Engineer: The target is a core-binding (CB) domain-containing protein, and the site is a mostly helical surface with adjoining loops. Our binder is an antibody Fv.

Target: METKKEKMSWQELLIVYLEFKQLRKQTIYNYQRYIEAFTRFFNRDFTDINSINHKTVSNFRGHILEVRQCKNVTWNSYCRHFKALMGFGIEHGLVIQKKIHLIRC

Starting binder: VH: EVQLVESGGGLVQPGRSLRLSCTASGFTLDNKWMSWVRQAPGKGLEWVAEILKLKKFTHTEYAESVKGRFTISRDDSKSIVYLQMNSLRTEDTALYYCTRVEWFPPPLSGIYYAGMDVWGKGTTVTVSS VL: DIQMTQSPSSVSASVGDRVTITCRASQSISEYLNWYQQKPGKAPKLLIYAADTLQSGVPSRFSGSGSGTDFTLTISSLQPEDFASYFCQQSDDDRPTFGGGTKVEME

Structure prediction before any mutation:
Amino acid sequence: METKKEKMSWQELLIVYLEFKQLRKQTIYNYQRYIEAFTRFFNRDFTDINSINHKTVSNFRGHILEVRQCKNVTWNSYCRHFKALMGFGIEHGLVIQKKIHLIRC
Amino acid sequence: EVQLVESGGGLVQPGRSLRLSCTASGFTLDNKWMSWVRQAPGKGLEWVAEILKLKKFTHTEYAESVKGRFTISRDDSKSIVYLQMNSLRTEDTALYYCTRVEWFPPPLSGIYYAGMDVWGKGTTVTVSS
Amino acid sequence: DIQMTQSPSSVSASVGDRVTITCRASQSISEYLNWYQQKPGKAPKLLIYAADTLQSGVPSRFSGSGSGTDFTLTISSLQPEDFASYFCQQSDDDRPTFGGGTKVEME
């Protein structure tokens, strides 16, 4: 499933993030759960965090709110976690800088 | 078939050490939270320790009663979880279970919930003079 | 640590009875509560997660309810295989904790 390590997956970015941040167990669980949900939605083919775009974010939001019928507060939680992870990746040169504006809460 | 098998229990004197092993089969340990839970004779369940390993990242937590004396570790290439128990006390006498923590989605939710879905049969540790 | 107080500690019941077990957390744990069943001489088995969601293969006579601090496990019509000990467990905190258990015994 994993190609050569020339791309950054969400899981790989999380691992780096966790080495820099002292997070509570529940917060680690939240990241794991949210990445798993995102990965299942894209059917395991999503392996590069830099391929995220307007359509990707919009489709996932629609899935969470309309298909899974989650509440807006749940989407806001997803959004905050992905923005935090993306921002960390940009700060450390792991993610293309201009992607963070695509994630709207 | 998903299975957890504990070993390494026995009778030891207070102050001694034991190392428990938990061999996993039917799944990989990658990205899984693994735990130890103990049950003293005739008593309830007590969580002891847990571990998550994500490639370079390792996170452990311990019950206050064992912190500083017990160390949880794992070797994912061998599919084994360990519990090193030092400075054993009589109150550590229990049946020790290895458990897997799994993620479960409730209906109509994008949120997954953790639960201990696989348990071994346990290995008995008796600490007695 | 979050204290989980279970009651009753034991109940004597007959096949067909409705059995109610309660679990109270020392602080709000939202819906992060699991129930486990342990038959004599056996390892625990996950019964309910997220306070009210049955694990696959669990009979519908089992139900869970509650949120925040007060939770209930109900067996609507006790069967012979349901005589066991039942434990709640919070999964909200970094250190999960179990209730003291409730033993359901044949009358």

Analyst: All structures and binding effects here come from computation, not measurement. Binder residues are marked heavy or light, and the rest belong to the target. Numbering runs sequentially along each chain.

Engineer: Heavy W103, in CDR-H3, rests against Y29, Q32 and R33. Verdict on heavy W103→F?

Analyst: Predicted to be detrimental, so the start remains the incumbent, our best design so far. No reliable pose emerges, but the smaller ring may cover less of that helix.

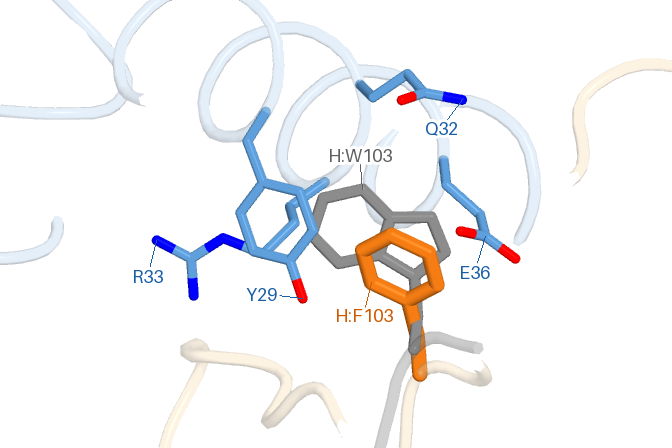
Heavy W103→F near Y29, Q32 and R33, with the old side chain gray, the new one orange and target residues blue. Throughout, dashed lines are the polar contacts of just the one model drawn; only those that persist from model to model count as bonds in the text.

Engineer: Heavy F57 lies against L18 and I28, while light D92 grazes Q26. Does heavy F57→I + light D92→L improve binding?

Analyst: No, predicted binding is far worse, and the pose is uncertain. Losing an aromatic ring from a hydrophobic patch could be costly, though either substitution may be responsible.

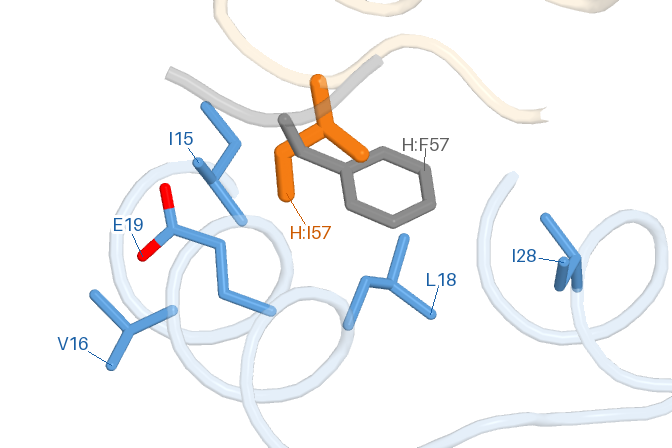
Heavy F57→I beside L18, E19 and I28.

Engineer: Heavy L54 touches I15. Heavy Y112 meets R33, A37 and R40, its backbone hydrogen-bonding to R33. With heavy L54→V + heavy Y112→F, is binding diminished?

Analyst: Yes, greatly, in the prediction. Valine shortens one side chain and phenylalanine removes the other's hydroxyl, but without a dependable pose I cannot say which matters.

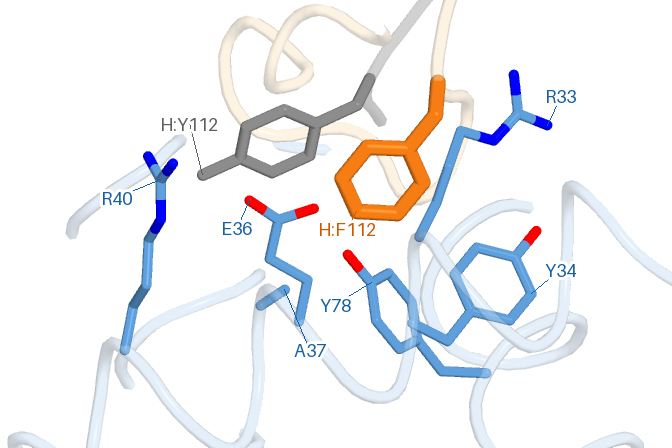
Heavy Y112→F laid onto the earlier pose, near R33, A37 and R40.

Engineer: Heavy E50, in CDR-H2, forms a salt bridge with K25. What is the expected outcome of heavy E50→D?

Analyst: Probably improved binding, making this the incumbent. Aspartate keeps both the bridge and the packing against K25. The shorter acid may fit this arrangement better, but the contacts don't explain the gain.

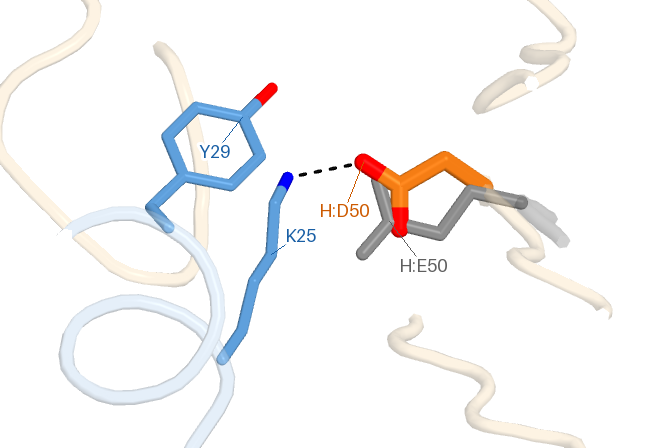
Heavy E50→D beside K25 and Y29.

Engineer: Heavy F57 now covers L18, E19 and I28, heavy L108 brushes R68, and light Y32 leans on R33. How would heavy F57→I + heavy L108→V + light Y32→A fare?

Analyst: Likely far worse than the incumbent, with no trustworthy pose. Both variants with isoleucine at heavy 57 fall sharply, suggesting the flat ring matters, although neither isolates it.

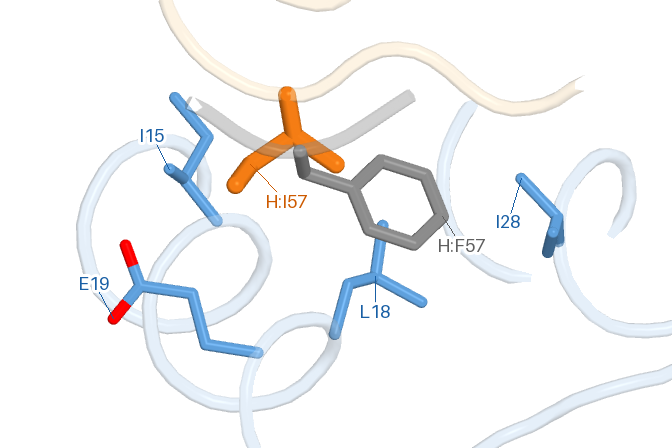
Heavy F57→I among I15, L18, E19 and I28.

Engineer: Light D94, in CDR-L3, makes a salt bridge to R24 and hydrogen bonds with K25 and the Q26 backbone. Judge light D94→Q: does binding drop?

Analyst: Yes, predicted binding drops. Glutamine still lies against R24 and K25 and hydrogen-bonds to both, but the salt bridge and the Q26 bond disappear. This basic patch seems to prefer a negative charge.

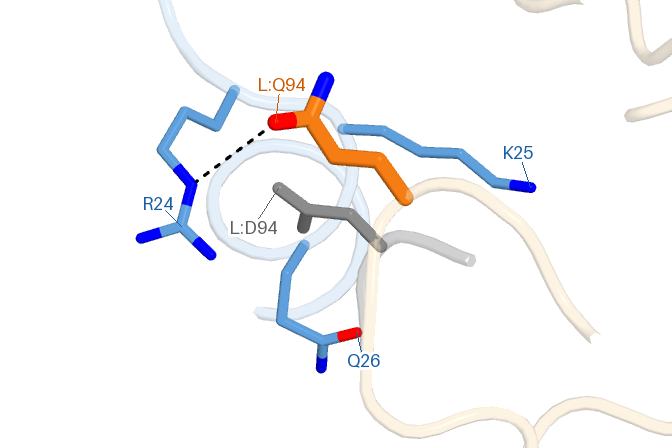
Light D94→Q beside R24, K25 and Q26.

Engineer: Heavy G110, in CDR-H3, hydrogen-bonds to Y78 through its backbone. Verdict on heavy G110→D?

Analyst: Beneficial, as modelled, and it joins the incumbent. Aspartate sits against T74 and hydrogen-bonds to it, while its backbone bonds to R33. The pose shifts, bringing heavy L52 and heavy L54 onto Q32 and moving heavy W103 from Q32 to Q26. The gain may come from giving T74 a polar partner, from that repositioning, or both.

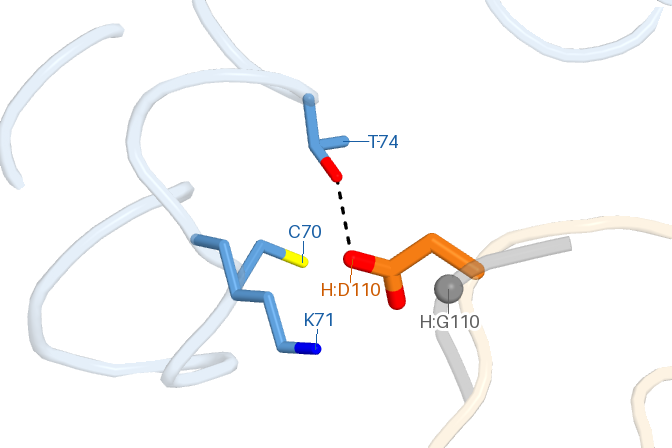
Heavy G110→D near C70, K71 and T74, with the old binder laid onto the new pose.

Engineer: Heavy W33, in CDR-H1, spans K25 and I28 and hydrogen-bonds to Q32. Does heavy W33→N make it bind better?

Analyst: No, it is predicted to bind worse. Asparagine only skims K25, and heavy D110 loses its bonds to R33 and T74. New contacts elsewhere apparently cannot replace an indole, which offers a broad surface and a hydrogen-bond donor together.

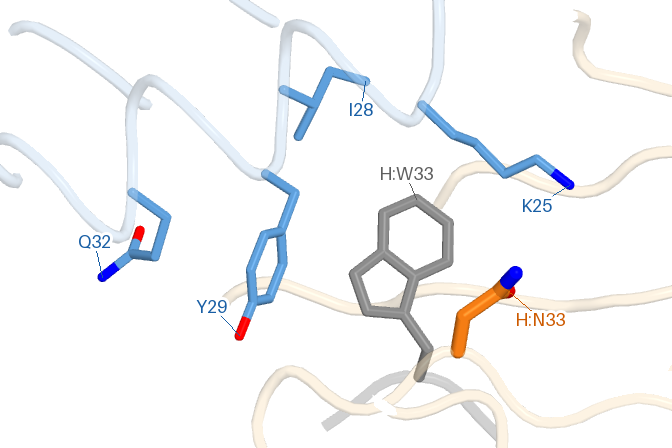
Heavy W33→N beside K25, I28, Y29 and Q32.

Engineer: Heavy D110 bonds to T74 and R33, and light Y32 just reaches Q26. With heavy D110→S + light Y32→I, is binding diminished?

Analyst: Yes, computed binding is diminished. Serine settles against I64, R68 and Y78, hydrogen-bonding to Y78, while isoleucine grazes R33. The pose shifts, undoing the recent packing around Q32 and Q26. That fits a role for aspartate in positioning the loop, though the light substitution may contribute.

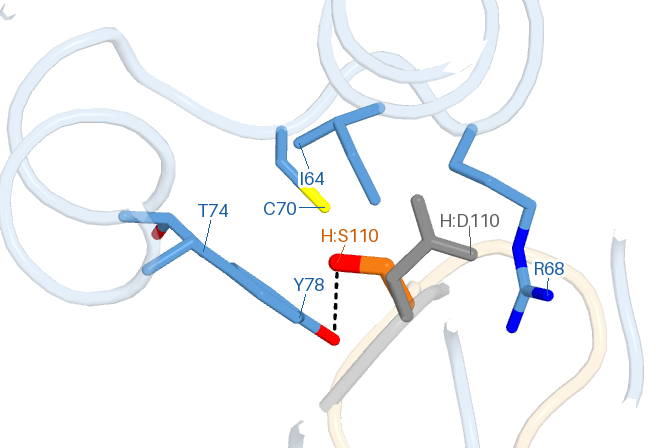
Heavy D110→S near R68, T74 and Y78, with the old binder laid onto the new pose.

Engineer: Heavy W103 now lies across K25, Q26 and Y29, and the light D92 backbone bonds to R24. How would heavy W103→F + light D92→Y fare?

Analyst: Likely worse than the incumbent. In a shifted pose, phenylalanine meets Y29, Q32 and R33, tyrosine hardly reaches Q26, and light D94 loses its packing against R24. Together, the substitutions seem to loosen the hold on the stretch from R24 to Q26.

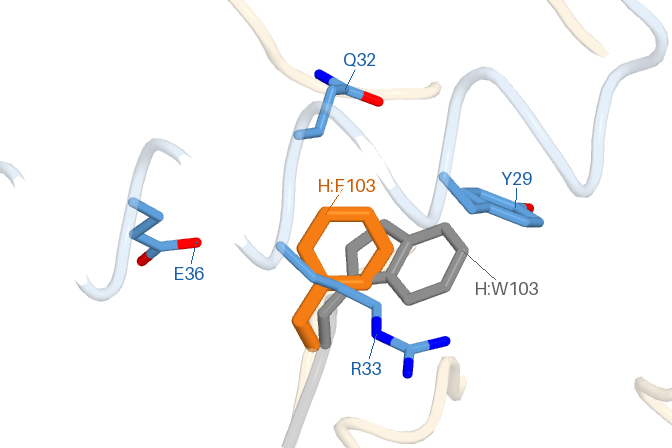
Heavy W103→F near Y29, Q32 and R33, with the old binder laid onto the new pose.

Engineer: Heavy Y112 rests on Y29 and R33, with a backbone bond to Q26. Heavy L108 grazes K71, and light Y32 grazes Q26. What do you expect from heavy L108→I + heavy Y112→Q + light Y32→W?

Analyst: Probably diminished binding. The pose moves, with isoleucine brushing R68, glutamine meeting R33 and E36, and tryptophan leaning on R33. Removing the tyrosine ring from Y29 may hurt, but the effects cannot be separated.

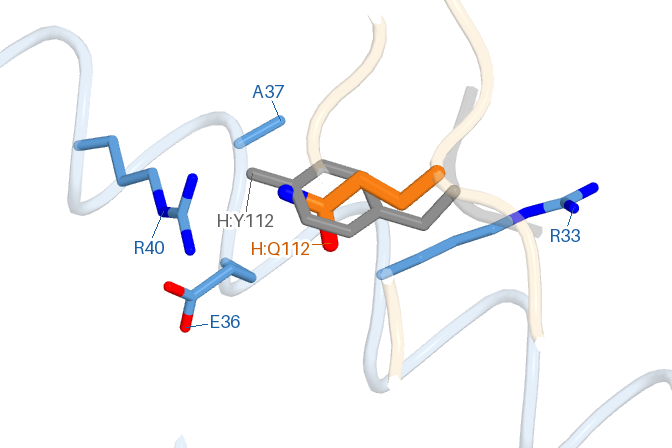
Heavy Y112→Q near R33 and E36, with the old binder laid onto the new pose.

Engineer: Heavy K55, heavy K56 and heavy L108 make only glancing contact with I15, E19 and K71, respectively. Judge heavy K55→G + heavy K56→T + heavy L108→G: does binding drop?

Analyst: No, predicted binding climbs, and all three enter the incumbent. Threonine hydrogen-bonds to E19 from CDR-H2, while the glycines stay marginal. A short polar group may be easier to hold in place than a flexible lysine, and trimming little-used side chains may also help. No single substitution can take the credit.

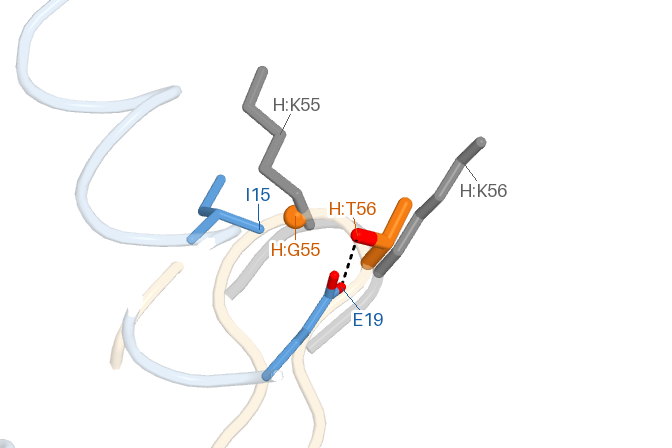
Heavy K56→T + heavy K55→G beside I15 and E19.

Engineer: Heavy D50 has its salt bridge to K25, and light Y32 still skims Q26. Verdict on heavy D50→E + light Y32→R?

Analyst: Predicted to be beneficial, so both carry forward. Glutamate keeps the bridge and adds packing against K25, while arginine hydrogen-bonds to Q26 from CDR-L1. Heavy W33 regains Y29, though some backbone bonds elsewhere go. Since aspartate was favored at heavy 50 earlier, either arginine supplies the gain or the preferred acid length depends on its surroundings.

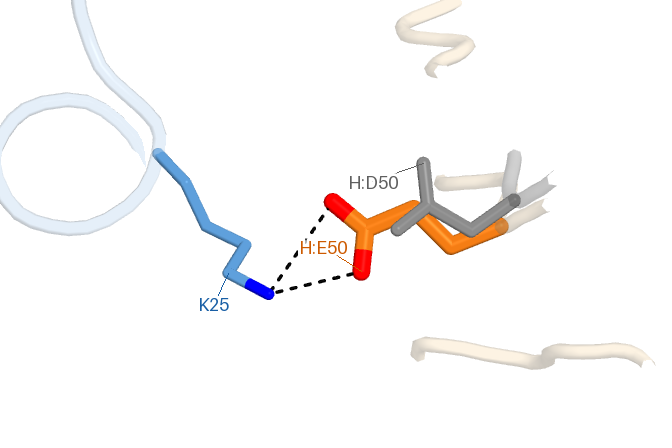
Heavy D50→E beside K25.

Engineer: In this incumbent, heavy W103 still covers K25, Q26 and Y29. Does heavy W103→F improve binding here?

Analyst: No, modelled binding is far worse. Phenylalanine retains only Y29. Light R32 loses its bond to Q26, heavy D110 its bond to the K71 backbone, and heavy W33 its packing against Y29. The larger ring probably supports neighboring contacts as well as making its own.

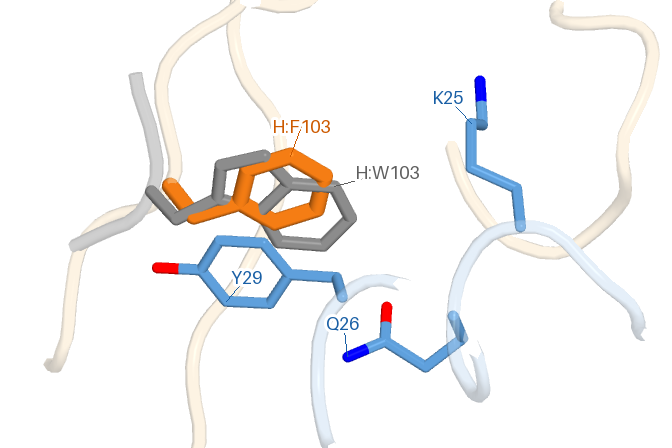
Heavy W103→F beside K25, Q26 and Y29.

Engineer: Light S30, in CDR-L1, has no lasting contact with the target. With light S30→D, is binding diminished?

Analyst: No, it is predicted to stay about the same, and the incumbent stands. Aspartate finds no steady partner either, so its charge is probably too distant to matter.

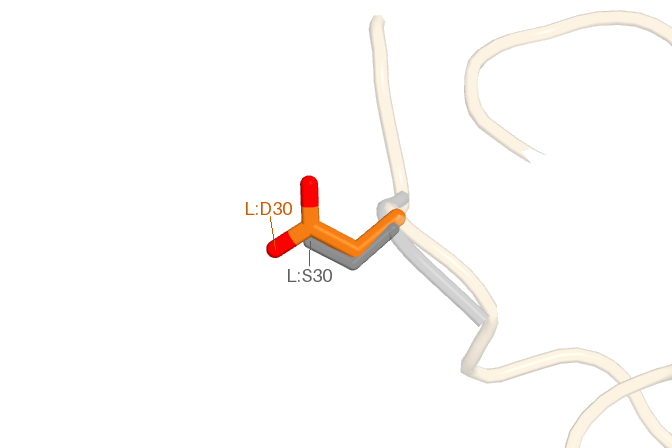
Light S30→D, with no target residue close enough to draw.

Engineer: Which design comes out best overall?

Analyst: The one carrying heavy K55→G + heavy K56→T + heavy L108→G + heavy G110→D + light Y32→R, with heavy E50 as it began. Its predicted binding is far better than the start's, and its interface is modelled with confidence.

Final binder: VH: EVQLVESGGGLVQPGRSLRLSCTASGFTLDNKWMSWVRQAPGKGLEWVAEILKLGTFTHTEYAESVKGRFTISRDDSKSIVYLQMNSLRTEDTALYYCTRVEWFPPPGSDIYYAGMDVWGKGTTVTVSS VL: DIQMTQSPSSVSASVGDRVTITCRASQSISERLNWYQQKPGKAPKLLIYAADTLQSGVPSRFSGSGSGTDFTLTISSLQPEDFASYFCQQSDDDRPTFGGGTKVEME

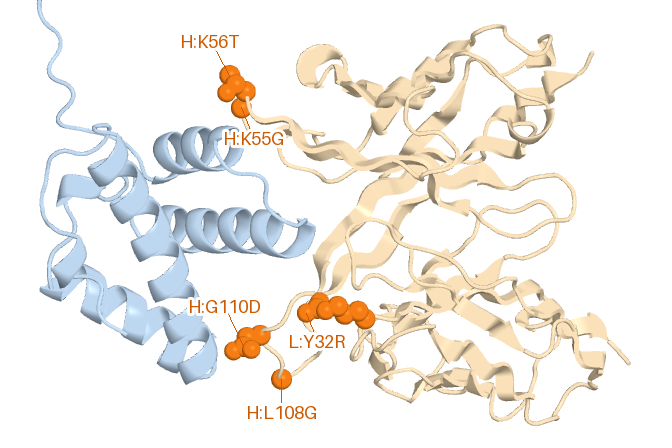
The whole final complex, with the target pale blue, the binder pale orange and side chains that differ from the start as orange spheres.

Engineer: What does this target want from a binder?

Analyst: The predictions favor large aromatics over the helical surface from K25 to R33. Tryptophan at heavy 33 and heavy 103 has the clearest support. Heavy F57 against L18 and I28, and heavy Y112 against Y29 and R33, also look worth keeping, though that evidence comes from combined substitutions.

Around those rings, they favor acids with specific partners: heavy 50 at K25, where either length forms the salt bridge, light D94 beside R24 and K25, and heavy D110 at T74 and the K71 backbone. Hydrogen bonds from heavy T56 to E19 and light R32 to Q26 accompany further predicted gains, as do glycines at heavy 55 and heavy 108.

They argue against shrinking the aromatics, even from tryptophan to phenylalanine, and against neutralizing light D94. Adding charge where it has no partner, as at light 30, brings no expected benefit.